Mutating an antibody Fv against a DUF4926 domain-containing protein

The target is a DUF4926 domain-containing protein from Rhodospirillales, possibly just one domain of it: MSRHELPPRDDANRRLGIAIGWDRPLNTYFVQVLDPTRDEEEPGFEILWKGTAFGEILSVDDAIALVAPWAEIPTDLRVLLILDRIRTA

The starting binder is an antibody Fv: VH: QVQLVQSGAEVKKPGASVKVSCKASGYTFIARYIHWVRQAPGQGLEWMGRINRNNGEAKYAPRLQDRVTMTRDTSTSTVYMELSSLRSEDTAVYYCARKIFSPPRPEYVWGQGTTVTVSS VL: DVVMTQSPLSLPVTLGQPASISCKSSQSLSEEDLKERSNWFQQRPGQSPRRLINKASNRASGVPDRFSGSGSGTDFTLKISRVEAEDVGVYYCMQLGPDPSTFGQGTRLEIK

Backbone model:
Amino acid sequence: MSRHELPPRDDANRRLGIAIGWDRPLNTYFVQVLDPTRDEEEPGFEILWKGTAFGEILSVDDAIALVAPWAEIPTDLRVLLILDRIRTA
Amino acid sequence: QVQLVQSGAEVKKPGASVKVSCKASGYTFIARYIHWVRQAPGQGLEWMGRINRNNGEAKYAPRLQDRVTMTRDTSTSTVYMELSSLRSEDTAVYYCARKIFSPPRPEYVWGQGTTVTVSS
Amino acid sequence: DVVMTQSPLSLPVTLGQPASISCKSSQSLSEEDLKERSNWFQQRPGQSPRRLINKASNRASGVPDRFSGSGSGTDFTLKISRVEAEDVGVYYCMQLGPDPSTFGQGTRLEIK
Repeated sequence: MSRHELPPRDDANRRLGIAIGWDRPLNTYFVQVLDPTRDEEEPGFEILWKGTAFGEILSVDDAIALVAPWAEIPTDLRVLLILDRIRTA
Repeated sequence: QVQLVQSGAEVKKPGASVKVSCKASGYTFIARYIHWVRQAPGQGLEWMGRINRNNGEAKYAPRLQDRVTMTRDTSTSTVYMELSSLRSEDTAVYYCARKIFSPPRPEYVWGQGTTVTVSS
Repeated sequence: DVVMTQSPLSLPVTLGQPASISCKSSQSLSEEDLKERSNWFQQRPGQSPRRLINKASNRASGVPDRFSGSGSGTDFTLKISRVEAEDVGVYYCMQLGPDPSTFGQGTRLEIK
């Protein structure tokens, strides 16, 4: 499994934990946006979490688009995510 | 990798108390709750309660709330479960557990278990 | 309080055959709470419990695809499509929520 932590898009999102990657066992990209200022059992802790089911997200561009509202997207992220998927380890 | 390491086995007499520790180590995540669960010999799992590591607030299973106390020490990343007025039916393996938010989905990590034997 | 009731409590199964374990909650949770908090755990002999299913149907990391979960409202099912020798153990359903979490009584799966 690969995991890239992403910087927040702006000051309003500075509190958020933002991640994107590839999960080989589930054969999917995943995206995660959490608000750590909230209790994990309160509404609003999990802002976005996709890619938790088998084959859910197969397009790297779809995964990046899902996380882009909260995160600054590094210019090399797309290539890194593609390479993560083709890696056999 | 997150690990929960518990204190060692204890033998107690009826009426005594036991205090079991659970120390989190390794990989850091933002989960606030540590859960305590026990398993008597030949029985299923019983949830005892949970403690919020950040503020120390605890919620207990109603059947145990008069006898269980959970506390934490933020400086050592350790939580404690104390069960008082022990009875023979409190003989069990006691586990701590926490939810971790590793992508792609949440997982639970369990401690190795602490055997508590209550015998006269 | 929520009570989780499992059936069967003992499940002898022939290798390669399917197995199905049922769990009922004494109260219906909200759909958000139910999906987030419904879990299945496996405890192999001598080991700590390991999560198999979260959010009622999502397999945990490293869990084989022969395990599946389903359910809504008060009724939950764990299925193993083809039982293997390593599947021996006790299976628990559990609800983790804002109120006290509860476990089912456990289902002991054995190879016959």

Binder residues carry HC (heavy chain) or LC (light chain), and all others belong to the target. Numbering runs sequentially along each chain. Every structure and binding effect here is computed, not measured.

The site combines strand residues, including R3, F30, Q32, L34 and W49, with a loop bearing the acidic D39, E40, E41 and E46. In the starting design, CDR-H3 lies across the strands, CDR-H1 follows the loop, and HC R50 and LC K55 form salt bridges with E41 and E46, respectively.

The first mutant carries HC Y33G, and no effect on affinity is expected. The tyrosine hydrogen-bonds to D39 and rests against D39, E40 and E41, whereas glycine keeps only the backbone hydrogen bond to E40. HC I30 also leaves F45, but new contacts from HC F29 and HC A31 may compensate. The starting design remains the best design so far.

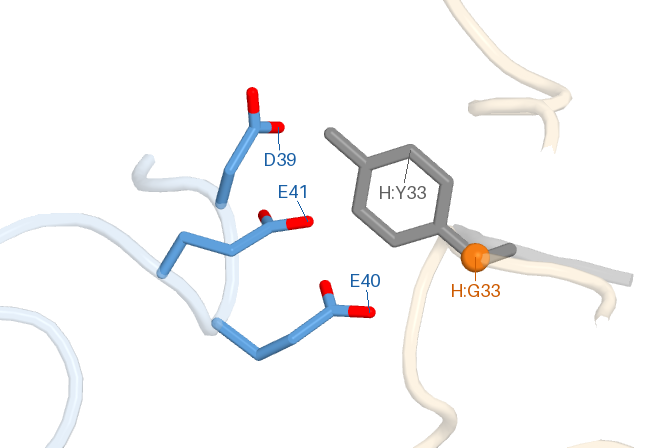
HC Y33G beside D39, E40 and E41, with the old side chain gray, the new one orange and target residues blue. Throughout, dashed lines are the polar contacts of just the one model drawn; the text goes by what most predictions agree on, which may be fewer bonds.

After HC P106G, modelled binding moves downward. This CDR-H3 proline lies against W49, and the mutant cannot be placed reliably on the target. In this design, the ring may help through that contact or by restraining the backbone.

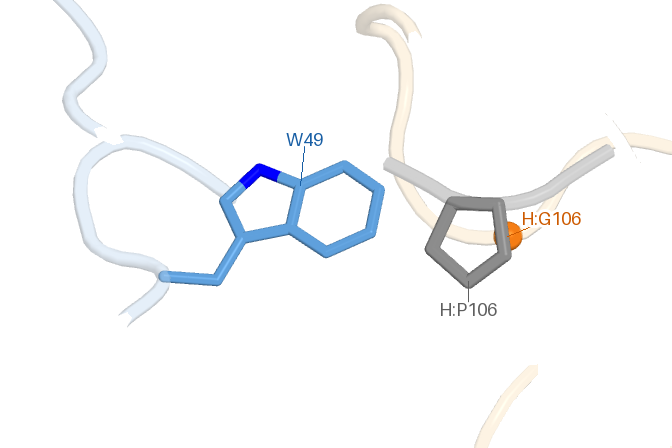
HC P106G beside W49.

Under LC N58I, in CDR-L2, the interface is predicted to become neither stronger nor weaker. Asparagine only grazes T52, while isoleucine settles against it. The closer contact brings no evident benefit, so asparagine stays.

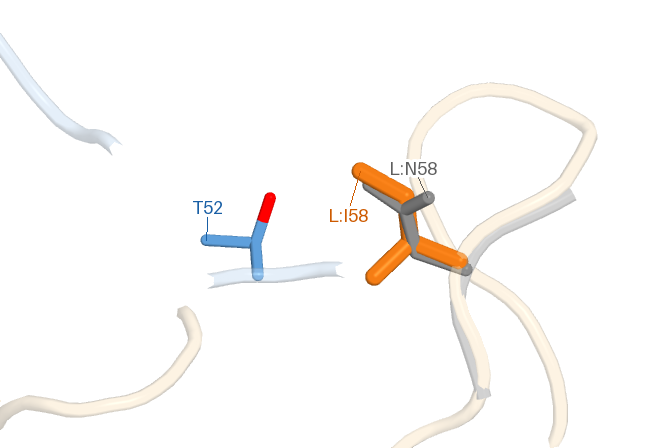
LC N58I beside T52.

With HC Y33H, HC F101M and LC K55V together, the predicted complex is looser than with the best design so far. The mutations replace the tyrosine at D39, the lysine paired with E46, and a CDR-H3 phenylalanine nestled among L34, E40, F45 and W49. Valine cannot form a salt bridge and methionine lacks a flat ring, but no dependable structure emerges and the blame cannot be divided.

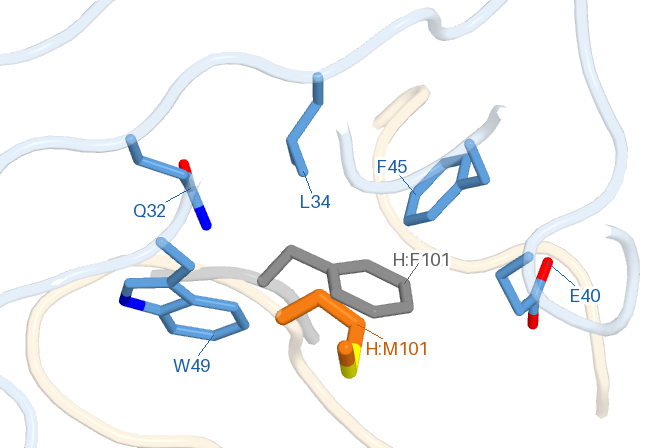
HC F101M among Q32, L34, E40, F45 and W49.

For HC I30F, the model reports impaired binding. This CDR-H1 isoleucine fits against the nonpolar L34, P36 and F45. Phenylalanine is also hydrophobic, so its size or shape may be the trouble, although its placement is uncertain.

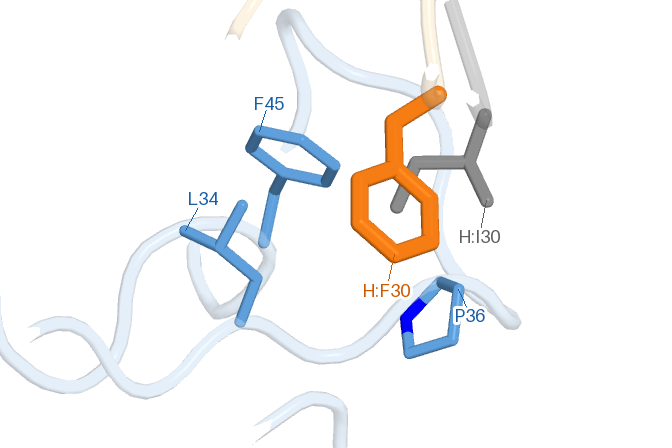
HC I30F near L34, P36 and F45.

LC E36D is predicted to preserve affinity. The CDR-L1 glutamate sits near the similarly charged E46, and the shorter aspartate makes no lasting target contact. Any relief of repulsion seems too small to matter, and the mutation is not kept.

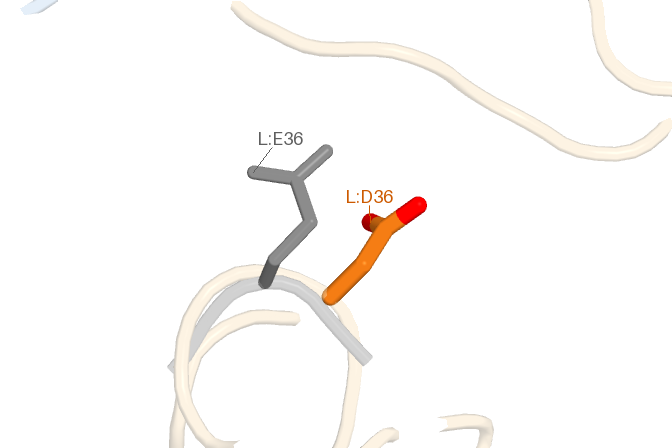
LC E36D, with the old binder laid onto the new pose and no target residue close enough to draw.

HC S102M is expected to have no effect on affinity. The CDR-H3 serine skims W49, and methionine reaches R3 as well, but touches both only lightly. The longer side chain apparently finds little to grip, so serine stays.

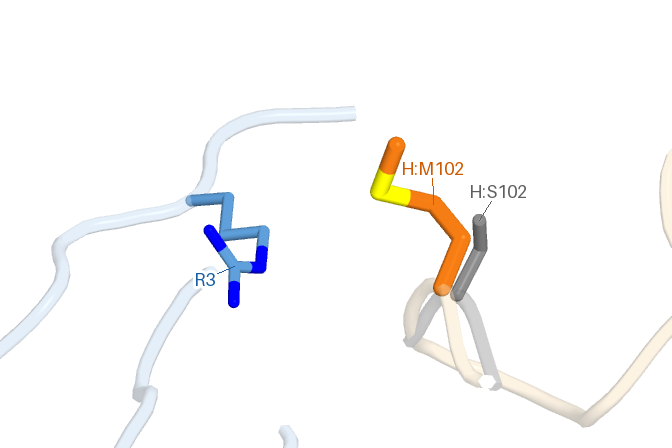
HC S102M near R3.

Per the model, binding falls after HC P106V. Valine is nonpolar and could in principle cover W49 as proline does, yet the mutant has no well-defined pose. Hydrophobic character alone seems unable to replace proline here.

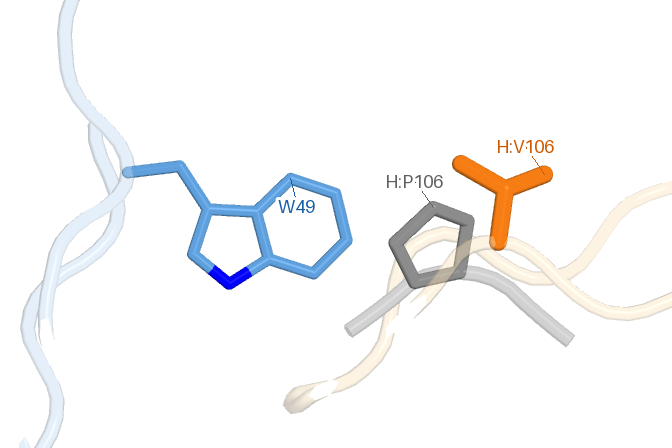
HC P106V beside W49.

Under HC P104N, the interface is predicted to become much weaker. This CDR-H3 proline presses against D23, L26 and F30 while its backbone hydrogen-bonds to W49. The new contacts are unresolved, but a polar, more flexible residue plausibly suits this largely nonpolar patch poorly.

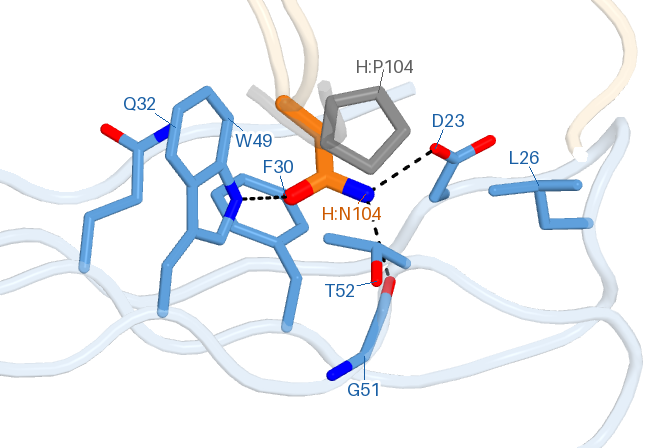
HC P104N with nearby residues including D23, L26, F30 and W49.

The complex bearing HC P104L, HC R105V and LC E36N is computed to be looser. It gives up the proline on F30, the arginine against T52 and the negative charge near E46, and has no trustworthy pose. Losing the proline is a reasonable suspect, given HC P104N, but this mutant does not isolate it.

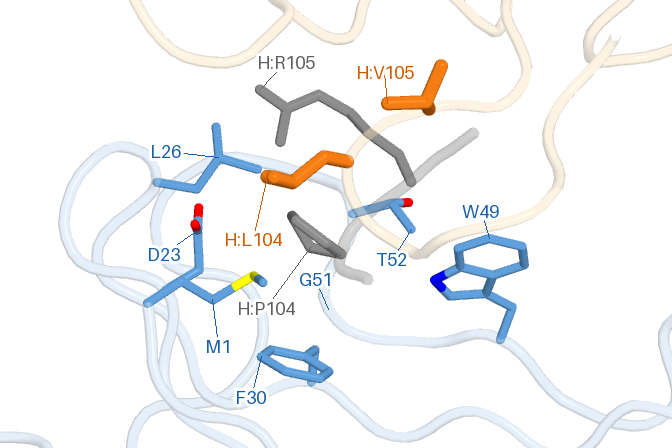
HC P104L and HC R105V, laid onto the earlier design's pose, near D23, L26, F30, W49 and T52.

For HC R50G, HC F101V and HC P103I, the model gives impaired binding. Glycine cannot keep the CDR-H2 salt bridge to E41, valine offers F45 and W49 less surface than phenylalanine, and isoleucine replaces a proline seated on R3, F30 and Q32. Any of these could matter, and the new arrangement is uncertain.

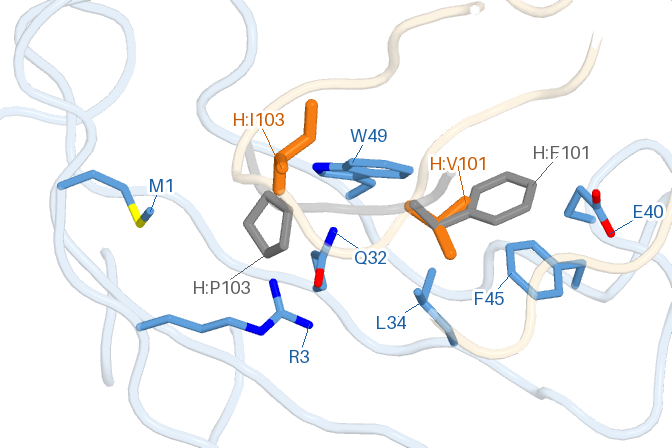
HC F101V and HC P103I near R3, Q32, L34, F45 and W49.

HC A31G, in CDR-H1, is predicted to enhance affinity. Alanine and glycine both merely brush E40. Elsewhere, LC P98 gains contact with E41, while HC Y33 loses its backbone bond to E40 and HC F101 leaves L34. These contacts do not readily explain the gain. This mutant becomes the best design so far.

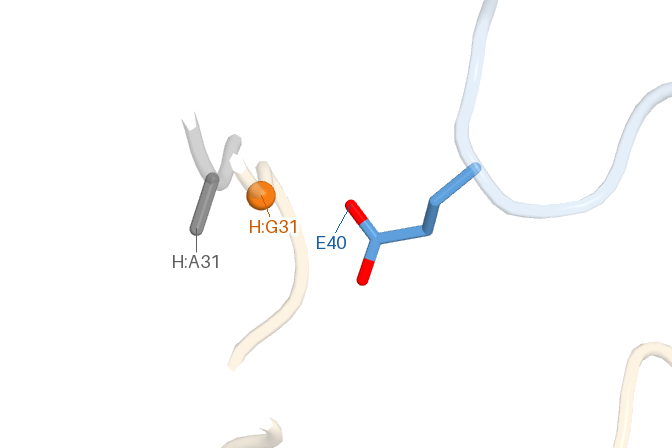
HC A31G beside E40.

Adding HC Y33G, HC Y108F and LC D99S has a strongly beneficial predicted effect on affinity. HC G33 trades the tyrosine's contacts for a backbone hydrogen bond to E40, and HC R50 now forms salt bridges with D39 and E40 as well as E41. In CDR-L3, LC D99 has no stable target contact, but LC S99 hydrogen-bonds to E41 through backbone and side chain, as LC P98 eases away. Neither HC Y108 nor HC F108 holds a target contact.

Removing a bulky ring and a negative charge may let the acidic loop settle against HC R50. However, HC Y33G alone is neutral in the starting design, so no single mutation earns the credit. All three are carried forward.

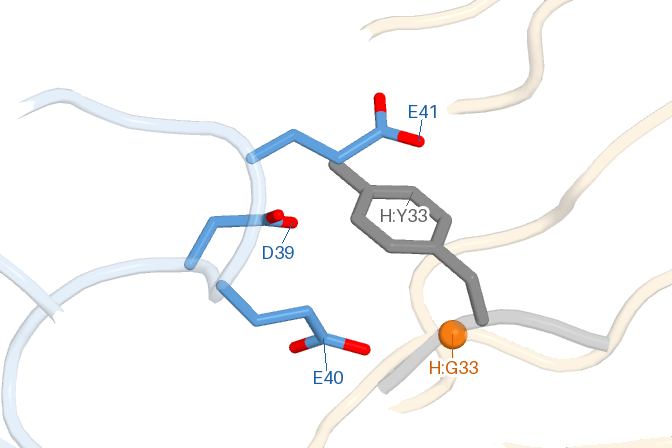
HC Y33G beside D39, E40 and E41.

After HC G33R, HC K59H and HC F101T, modelled binding drops far below that of the best design so far. Arginine puts bulk back beside E40, histidine replaces a lysine at the fringe of E41, and threonine removes the ring lying against F45 and W49. Crowding or lost nonpolar contact could be responsible, but there is no reliable structure to consult.

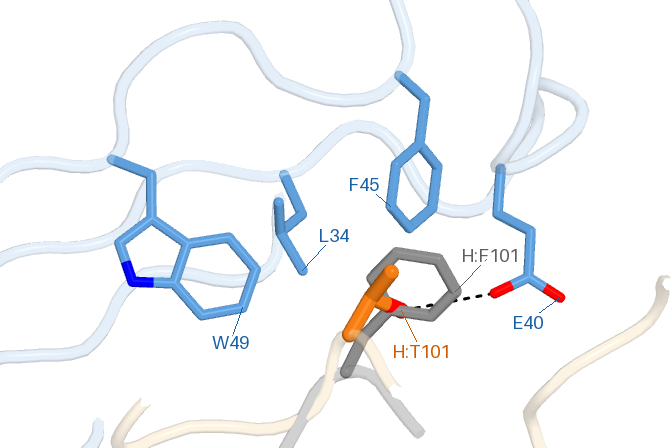
HC F101T among L34, E40, F45 and W49.

Under HC N52E, HC P104L and LC P98L, the interface is expected to become much weaker. HC N52, in CDR-H2, hydrogen-bonds to D39, which glutamate would tend to repel. HC P104 here rests on M1, D23 and F30, while LC P98 hardly reaches E41. Repulsion and a reshaped CDR-H3 are both plausible causes, though the mutant's pose is undetermined.

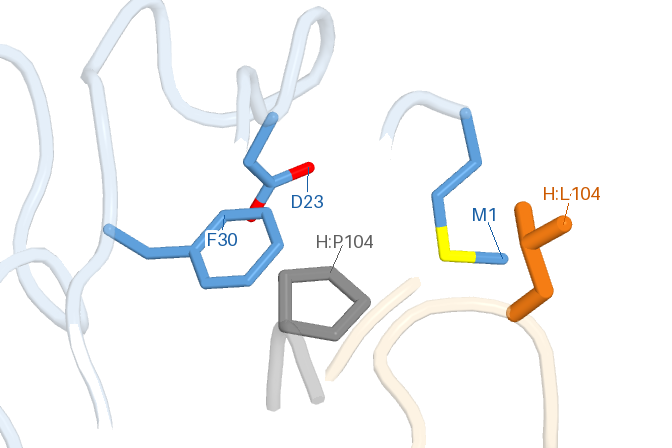
HC P104L, laid onto the earlier design's pose, near M1, D23 and F30.

With HC R32K, LC K55N and LC R59E, the predicted complex is looser. HC R32 hydrogen-bonds to the backbone of P36 and T37 and leans on D39. Lysine keeps the P36 bond and the backbone bond to E40 but loses the rest, perhaps because it lacks arginine's broad donor group. LC N55 lets go of E46, which pairs with LC K35 instead, and LC R59E swaps a glancing contact with F54 for one with R24. HC I30 also leaves L34, and LC N58 loses a hydrogen bond to T52, so the cost may be shared.

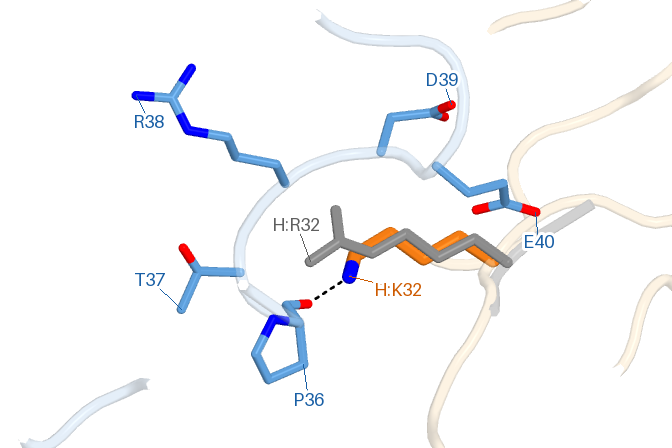
HC R32K beside P36, T37, R38, D39 and E40.

For HC P106G, made this time on the best design so far, the model reports improved binding, and the mutation is kept. Glycine only skims W49, where proline lies firmly against it, so the contacts do not explain the gain. The same mutation is unfavorable in the starting design. Perhaps the intervening mutations change which backbone shape serves CDR-H3 best.

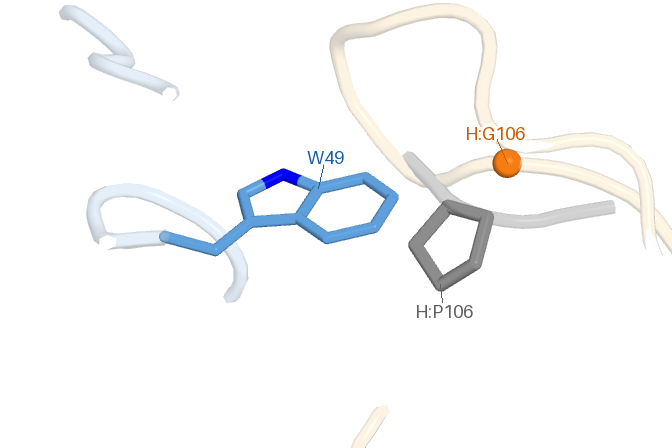
HC P106G beside W49.

HC P103W is predicted to reduce affinity sharply. Proline fits against R3, F30 and Q32, with a backbone hydrogen bond to R3. Tryptophan still meets F30 but lies toward M1 and D23, giving up R3 and Q32. Its large ring probably cannot fit the proline's place.

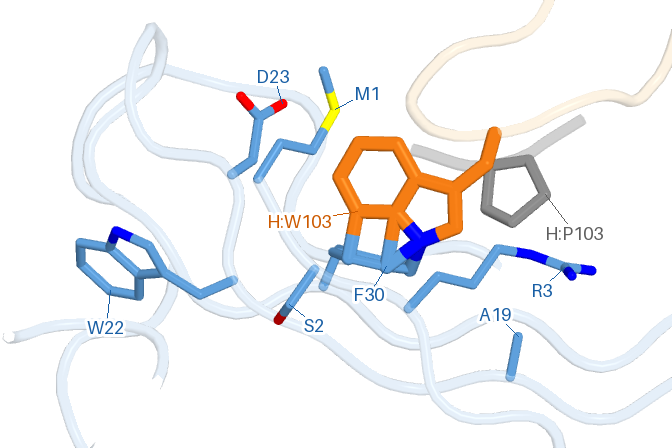
HC P103W with nearby residues including M1, R3, D23 and F30.

The best design overall carries HC A31G, HC Y33G, HC P106G, HC Y108F and LC D99S. Its interface is confidently modelled, and it is predicted to bind far better than the start: VH: QVQLVQSGAEVKKPGASVKVSCKASGYTFIGRGIHWVRQAPGQGLEWMGRINRNNGEAKYAPRLQDRVTMTRDTSTSTVYMELSSLRSEDTAVYYCARKIFSPPRGEFVWGQGTTVTVSS VL: DVVMTQSPLSLPVTLGQPASISCKSSQSLSEEDLKERSNWFQQRPGQSPRRLINKASNRASGVPDRFSGSGSGTDFTLKISRVEAEDVGVYYCMQLGPSPSTFGQGTRLEIK

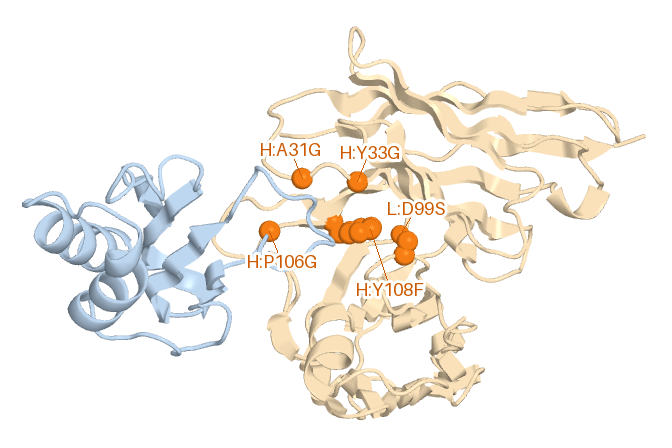
The final complex, with the target pale blue, the binder pale orange and side chains that differ from the start as orange spheres.

Along this target's strands, the predictions favor a closely fitted, nonpolar CDR-H3. The compact rings of HC P103 and HC P104 cover F30, and tryptophan at the former or asparagine at the latter is very costly. Aromatic HC F101 lies against F45 and W49, though its support comes only from combined mutants. Nearby, HC I30 suits P36 and F45 better than phenylalanine does.

At the acidic loop, the predictions favor positive charges and hydrogen-bond donors: HC R32 along the backbone, HC R50 at D39 through E41, HC N52 at D39, LC S99 at E41 and LC K55 at E46. They also favor small residues at HC G31 and HC G33, while mutants that put bulk or negative charge right beside D39 and E40 fare poorly. Much of this rests on grouped mutations. HC G106 is favored only in the later design, so a mutation is best judged in the sequence that will carry it.